Target, a DUF1877 family protein from Cellulosimicrobium: MGILTDYFAAPDDTRAATAAALGPDSPDPLTSQPAFATVELKGIDPFVVAGTLTSLLTDRPYAEVTADARHGSLVATAGDEGPWVVSVTDTLVGALAGATPAALDEVAVRWAATEELEGSDPADLADALHRLSALCARADDAGHRLYCWTSL

Starting nanobody (VHH): EVQLVESGGGVVQPGGSLRLSCAASGFPFKLSLMSWVRQAPGKGPEWVSYILPLDSMKRYADSVKGRFTISRDNSKNTLYLQMNSLRPEDTALYYCAKPKYRRGDWYFDLSSQGTLVTVSS

Folding the sequences together gives this model.
Amino acid sequence: MGILTDYFAAPDDTRAATAAALGPDSPDPLTSQPAFATVELKGIDPFVVAGTLTSLLTDRPYAEVTADARHGSLVATAGDEGPWVVSVTDTLVGALAGATPAALDEVAVRWAATEELEGSDPADLADALHRLSALCARADDAGHRLYCWTSL
Amino acid sequence: EVQLVESGGGVVQPGGSLRLSCAASGFPFKLSLMSWVRQAPGKGPEWVSYILPLDSMKRYADSVKGRFTISRDNSKNTLYLQMNSLRPEDTALYYCAKPKYRRGDWYFDLSSQGTLVTVSS
Repeated sequence: MGILTDYFAAPDDTRAATAAALGPDSPDPLTSQPAFATVELKGIDPFVVAGTLTSLLTDRPYAEVTADARHGSLVATAGDEGPWVVSVTDTLVGALAGATPAALDEVAVRWAATEELEGSDPADLADALHRLSALCARADDAGHRLYCWTSL
Repeated sequence: EVQLVESGGGVVQPGGSLRLSCAASGFPFKLSLMSWVRQAPGKGPEWVSYILPLDSMKRYADSVKGRFTISRDNSKNTLYLQMNSLRPEDTALYYCAKPKYRRGDWYFDLSSQGTLVTVSS
């Protein structure tokens, strides 16, 4: 049992909303390619876990970074019980895109030590951060924003 | 230290109602996923309902859908479960839980006392 938390890049909320029913990695019926550039993760929720990550990457207080209007805001739902698409802050995107590989590895150790990720392997979290950083760099280059598709 | 204290259980007749409460402290409740889990005598834990930080983001087990309502009051750090149309099979010890994520999976620590709900004629 777990929570699916797939992070993906999209040009705006309207386009991101189309991922709600089938997920962002579902093939586009016209091209047979994934509809969105996506990093599939589990248990990296876009609320507490992404908030602690943003705080660690920016050295800003947790309460400050989680007060951003985009932090975990509902963009779309496929139904009464999800799945849901929520927005991710531009602050987190910029921090991930701009971080060096060494900074990501260091943050992964600190992130693994948080209560929500207790028992996680820092190497697995470092891999997740490197994949998210690459996604965020692509999003920045394209003028896109980041979203999280969440399913229970 | 995460602390969860359940209350509101009791003995009711079939068709009755109860409202369970869970007082939470020691973690950022407002942004946390919360759940109700129940354990009937001699059975394993069963997930009843989940609620994400946004009040509209909820899910119920099929066995309780339409009869139970999960809600939260972030200003009081309190989770609720309104149970209507209770049936004998709802008899269980009810726990609120904050999931822990390990390697991307949920784990529930059911170390609290829980609150007992007994539905009998």

Residues are numbered sequentially along each chain, not by an antibody scheme. The structures and binding outcomes here are all computed, with no measured affinities behind them.

The site has a hydrophobic center: target F47 and V48 on a helix, W84 on a strand, and M1, I3, L74 and L152 in loops. The binder covers it with L31 in CDR1, L52, P53, L54 and M57 in CDR2, W106 in CDR3, and neighboring residues. Acidic loops flank this patch, where target E81, E116 and E118 form salt bridges with binder K65, K98 and K100, respectively.

## Round 1: K58L

Binder K58, at the end of CDR2, only grazes target D80, E81 and W84. With leucine there, predicted affinity falls. The variant has no reliable pose, so its contacts are unknown, but losing a positive charge near two acidic residues may be the cost.

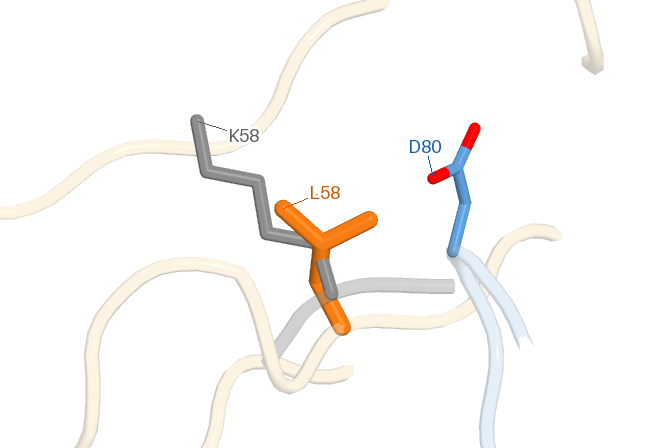
K58L beside target D80, with the old side chain gray, the new one orange and the target blue. Each close-up shows one of several predicted models, with close polar atoms joined by dashes; only those that persist from model to model count as bonds in the text.

## Round 2: S32Y/K58L

The same mutation is paired with a tyrosine at CDR1's S32, which lightly touches target V48. The pair scores below the starting design and cannot be placed confidently. K58L is already unfavorable alone, so the tyrosine's share is unclear.

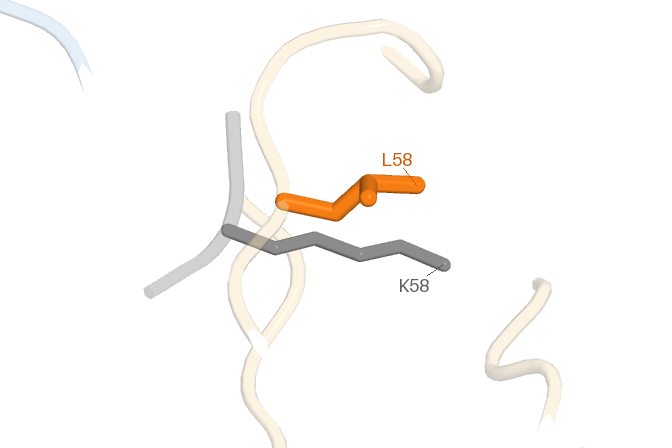
K58L, with no target residue near enough to draw.

## Round 3: L52W/K58L

Binder L52 rests against target W84 and L152. Here it becomes tryptophan, while the peripheral K58 again becomes leucine. The predicted effect is negative. No dependable pose shows whether the added bulk, the lost charge or both are responsible.

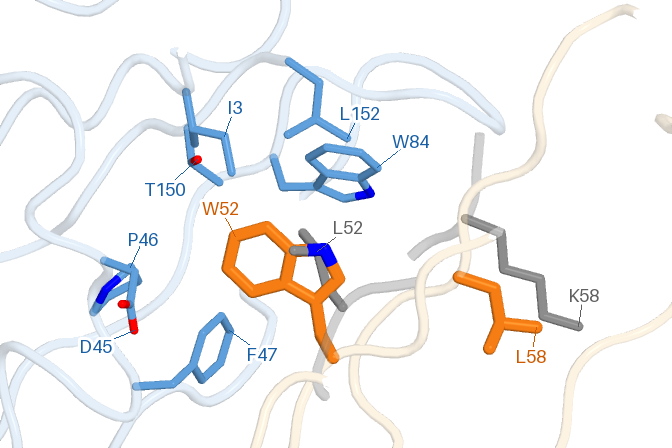
L52W/K58L with target residues including I3, F47, W84 and L152.

## Round 4: S32Y/L52W

Two aromatics go in, replacing the serine near target V48 and the leucine against target W84 and L152. The modelled interaction gets weaker, and its geometry is uncertain. Binder K58 is intact, so losing that lysine cannot explain this drop.

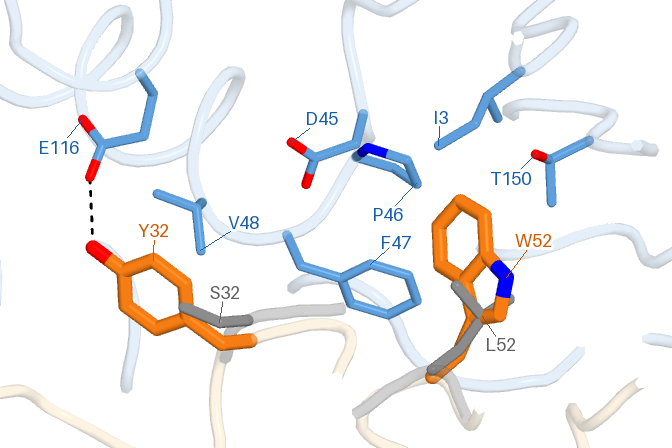
S32Y/L52W with target residues including I3, F47, V48 and E116.

## Round 5: L31S/L52W

Binder L31 lies against target V48, Y62 and T66. It shrinks to serine as L52, beside target W84 and L152, grows to tryptophan. This is predicted to be deleterious, with no trustworthy pose. Trimming position 31 is apparently not enough to accommodate the tryptophan.

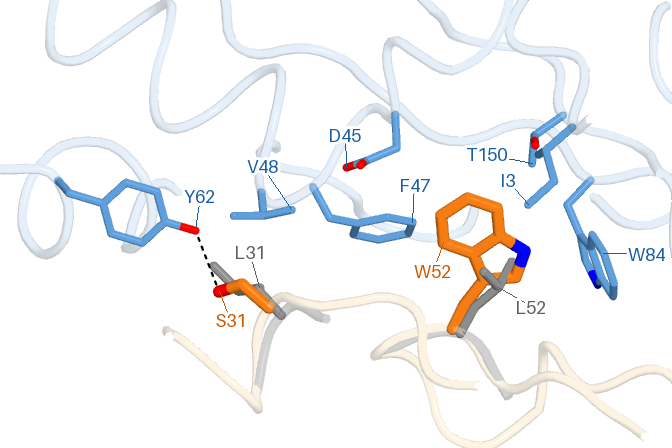
L31S/L52W with target residues including F47, V48, Y62 and W84.

## Round 6: S32Y/W106T

Binder W106 covers target M1, G2 and I3 and shares a backbone hydrogen bond with M1. It becomes threonine, alongside S32Y near target V48. Predicted affinity falls. The binding mode is unresolved, though removing a large ring with nothing nearby to replace it could cost packing.

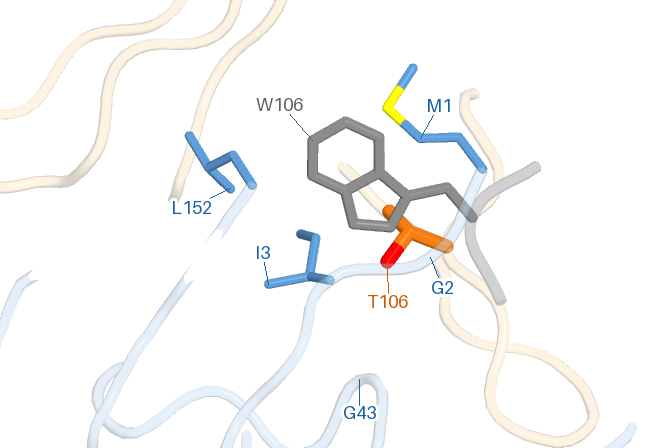
W106T with target M1, G2, I3, G43 and L152.

## Round 7: K30R/L31V

In CDR1, K30 has no consistent contact, whereas L31 meets target V48, Y62 and T66. Both mutations are conservative. The variant scores below the starting design, and there are no reliable contacts to explain why.

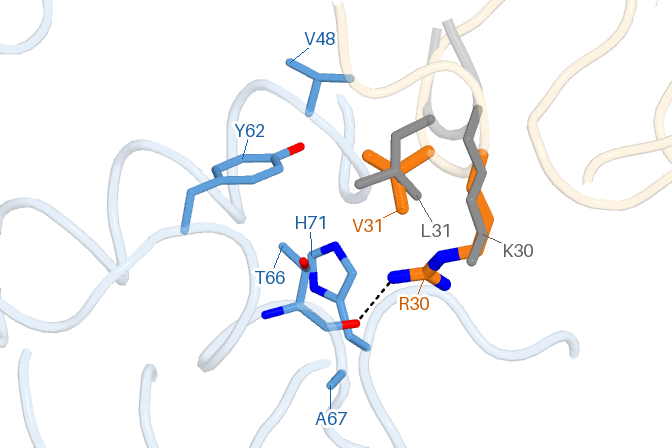
K30R/L31V with target V48, Y62, T66, A67 and H71.

## Round 8: L52Y/S56A

Tyrosine replaces the leucine against target W84 and L152, and alanine replaces CDR2's S56, which brushes target L74, D80 and W84. The predicted effect is negative. With the pose uncertain, the new ring and the missing serine hydroxyl both remain possible causes.

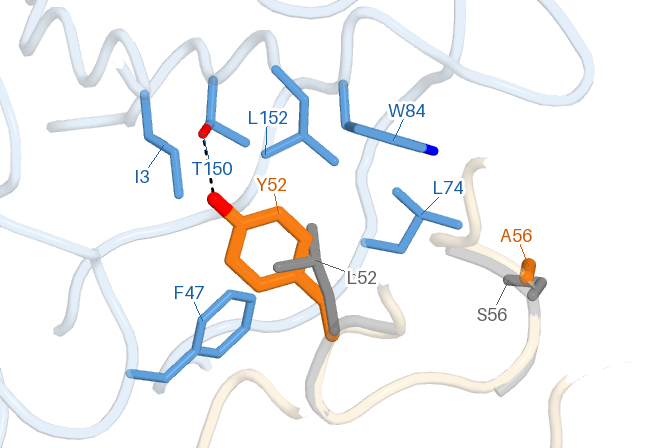
L52Y/S56A with target residues including F47, L74, W84 and L152.

## Round 9: S32Y/L52W/K58L

This combines mutations at two lightly contacting positions, S32 and K58, with tryptophan in place of the leucine on target W84 and L152. The modelled interaction gets weaker, as it does for each pair among them. No convincing pose emerges.

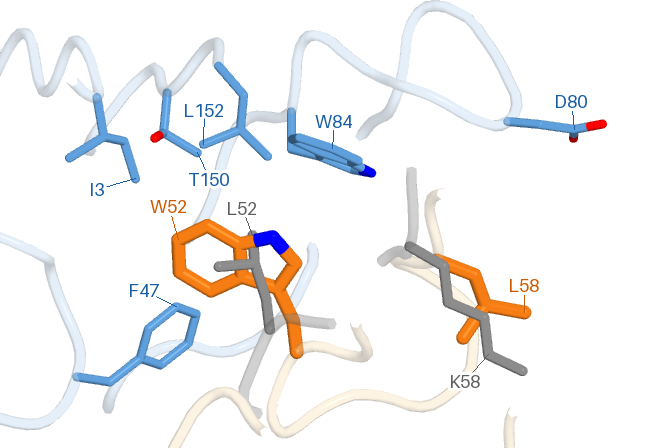
L52W/K58L with target residues including F47, D80, W84 and L152.

## Round 10: L31I/L52T/W106Y

Three packing residues change: L31 on target V48, Y62 and T66, L52 on target W84 and L152, and W106 on the target's N-terminus. The combination is predicted to be deleterious. Shrinking both 52 and 106 may leave the hydrophobic patch underfilled, although no firm pose supports this.

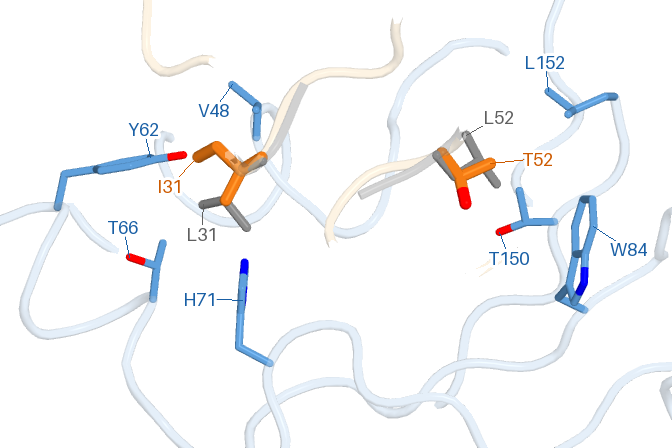
L31I/L52T laid onto the earlier design's pose, with target residues including V48, Y62, W84 and L152.

## Round 11: P28I/Y101W/G104D

P28 in CDR1 contacts target V48. In CDR3, Y101 lies on target G43 and hydrogen-bonds backbone to backbone with E116, while G104 skims target K42. Predicted affinity falls with the three mutations. Adding an acid near an acidic site might contribute, but the new contacts are undetermined.

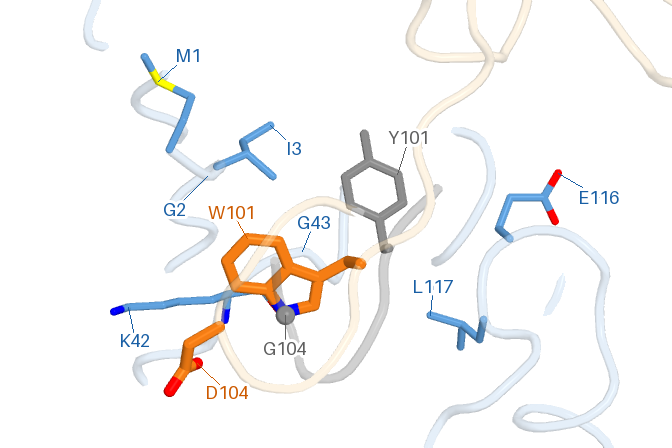
Y101W/G104D with target residues including K42, G43, E116 and L117.

## Round 12: L52W

The leucine against target W84 and L152 now changes alone. The variant scores below the starting design, which remains the best design so far. It has no dependable pose, but it shows that tryptophan is disfavored in these surroundings, perhaps for lack of room.

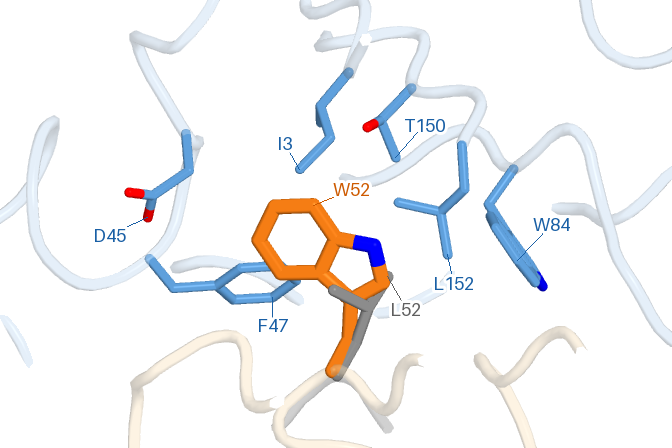
L52W with target I3, D45, F47, W84, T150 and L152.

## Round 13: L31S/L52W/W106T

Serine replaces L31 on target V48, Y62 and T66, tryptophan replaces L52 on target W84 and L152, and threonine replaces W106 on the target's N-terminus. Predicted affinity rises, and all three mutations are carried forward.

Binder S31 hydrogen-bonds to target Y62, W52 spreads across target I3, D45, F47 and L152, and T106 hydrogen-bonds to the backbone of target M1. Binder L54 and M57 also gain contacts with target F47 and V86, respectively.

Only W106T separates this variant from round 5, so it tips the balance in this background, despite belonging to an unfavorable pair in round 6. Both the old W106 and the new W52 touch target I3, suggesting that two tryptophans compete for space and that threonine makes room. The contribution of L31S is not isolated.

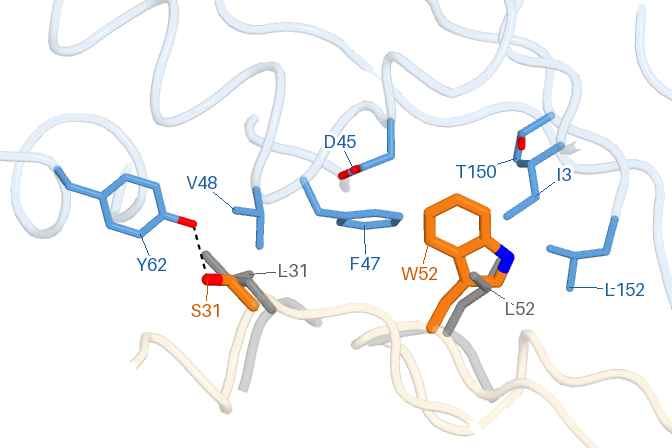
L31S/L52W with target residues including I3, D45, F47 and Y62.

## Round 14: K58A/R103K

In the new best design, K58 makes glancing contact with target D80, E81, W84 and L152, as CDR3's R103 does with target S120, D121 and D124. Mutating both has a negative predicted effect, so neither change is kept. The pose is unreliable. A useful charge at 58 would fit round 1, but R103K may also matter.

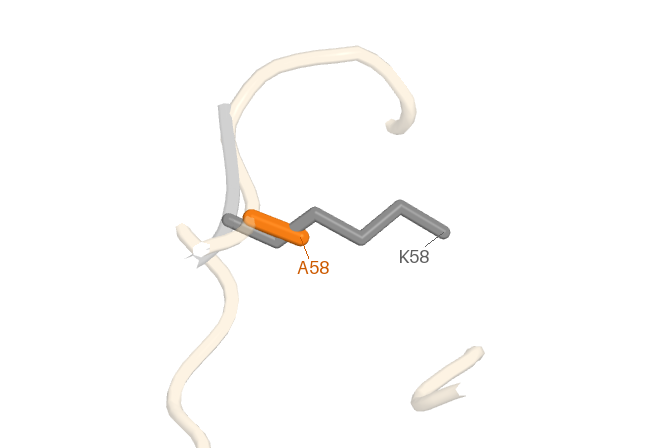
K58A, with no target residue within drawing range.

## Round 15: L54V

Binder L54 sits against target F47 and L74, and valine shortens it by one carbon. The modelled interaction gets much stronger, making this the best design so far.

V54 keeps both partners. Binder M57 now reaches target L74, and binder R59 lies against target W84 and hydrogen-bonds to the backbone of E81. Binder W52 loses its contact with target L152, and binder Y101 loses one with target I3. The shorter side chain plausibly lets CDR2 and the following strand settle closer, so the gain appears through its neighbors.

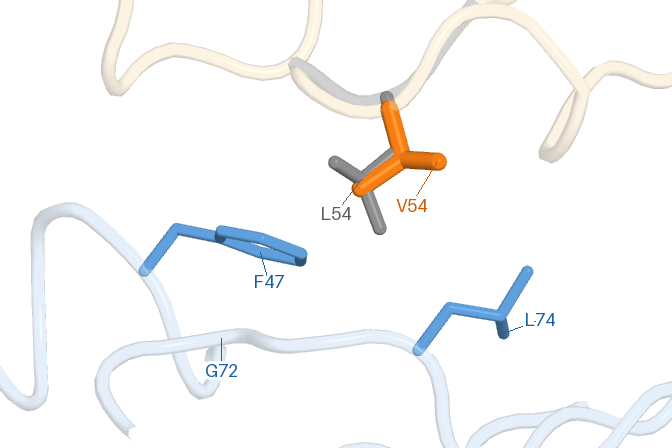
L54V with target F47, G72 and L74.

## Round 16: S32Y/D55E

Neither S32 nor CDR2's D55 holds a persistent target contact in the best design so far. The pair is predicted to be beneficial and is kept.

Y32 nestles against target V48 and E116 and hydrogen-bonds to E116, while E55 still has no steady partner. Salt bridges from binder K98 to target E116 and from binder K100 to target E115 disappear, as does binder Y101's contact with target L117. The tyrosine is the likelier contributor, though neither mutation is tested alone. Every earlier variant with S32Y scores below the start, so any benefit probably depends on the surrounding residues.

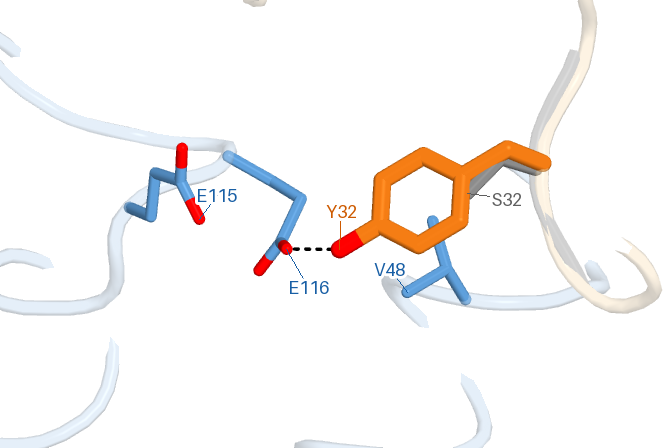
S32Y with target V48, E115 and E116.

## The resulting design

The overall best is L31S/S32Y/L52W/L54V/D55E/W106T, which scores far above the start and has a confidently predicted interface.

Its sequence: EVQLVESGGGVVQPGGSLRLSCAASGFPFKSYLMSWVRQAPGKGPEWVSYIWPVESMKRYADSVKGRFTISRDNSKNTLYLQMNSLRPEDTALYYCAKPKYRRGDTYFDLSSQGTLVTVSS

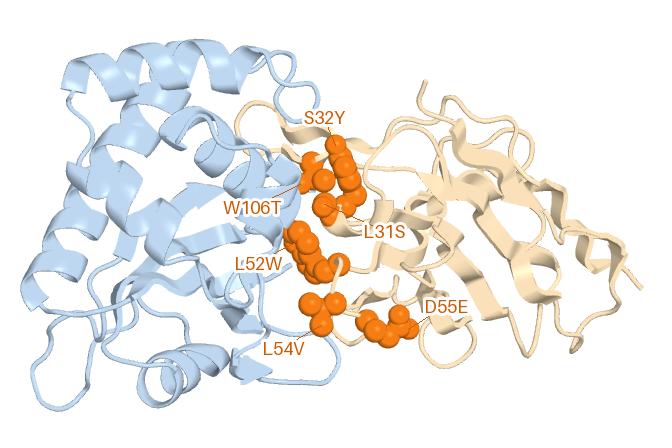
The whole final complex, with the target pale blue, the binder pale orange and the mutated side chains as orange spheres.

## What this target wants

The predictions favor a closely fitted hydrophobic CDR2: tryptophan at 52 over target I3, F47 and W84, proline at 53 and a compact valine at 54 on F47, and methionine at 57 reaching L74, W84 and V86. The tryptophan is favored only in designs that also carry S31 and a small threonine at 106, which joins binder W47, Y50 and F108 around target M1.

At the rim, the models favor hydroxyl-bearing side chains, with binder S31, Y32 and Y101 hydrogen-bonding to target Y62, E116 and D45, respectively. Basic residues suit the acidic loops: binder R59 and K65 at target E81, K98 at target E115, and K100 and R102 at target E118.

The predictions argue against tryptophans at both 52 and 106, against shrinking 106 without a large ring at 52, and against removing the lysine at 58, however slight its contacts look.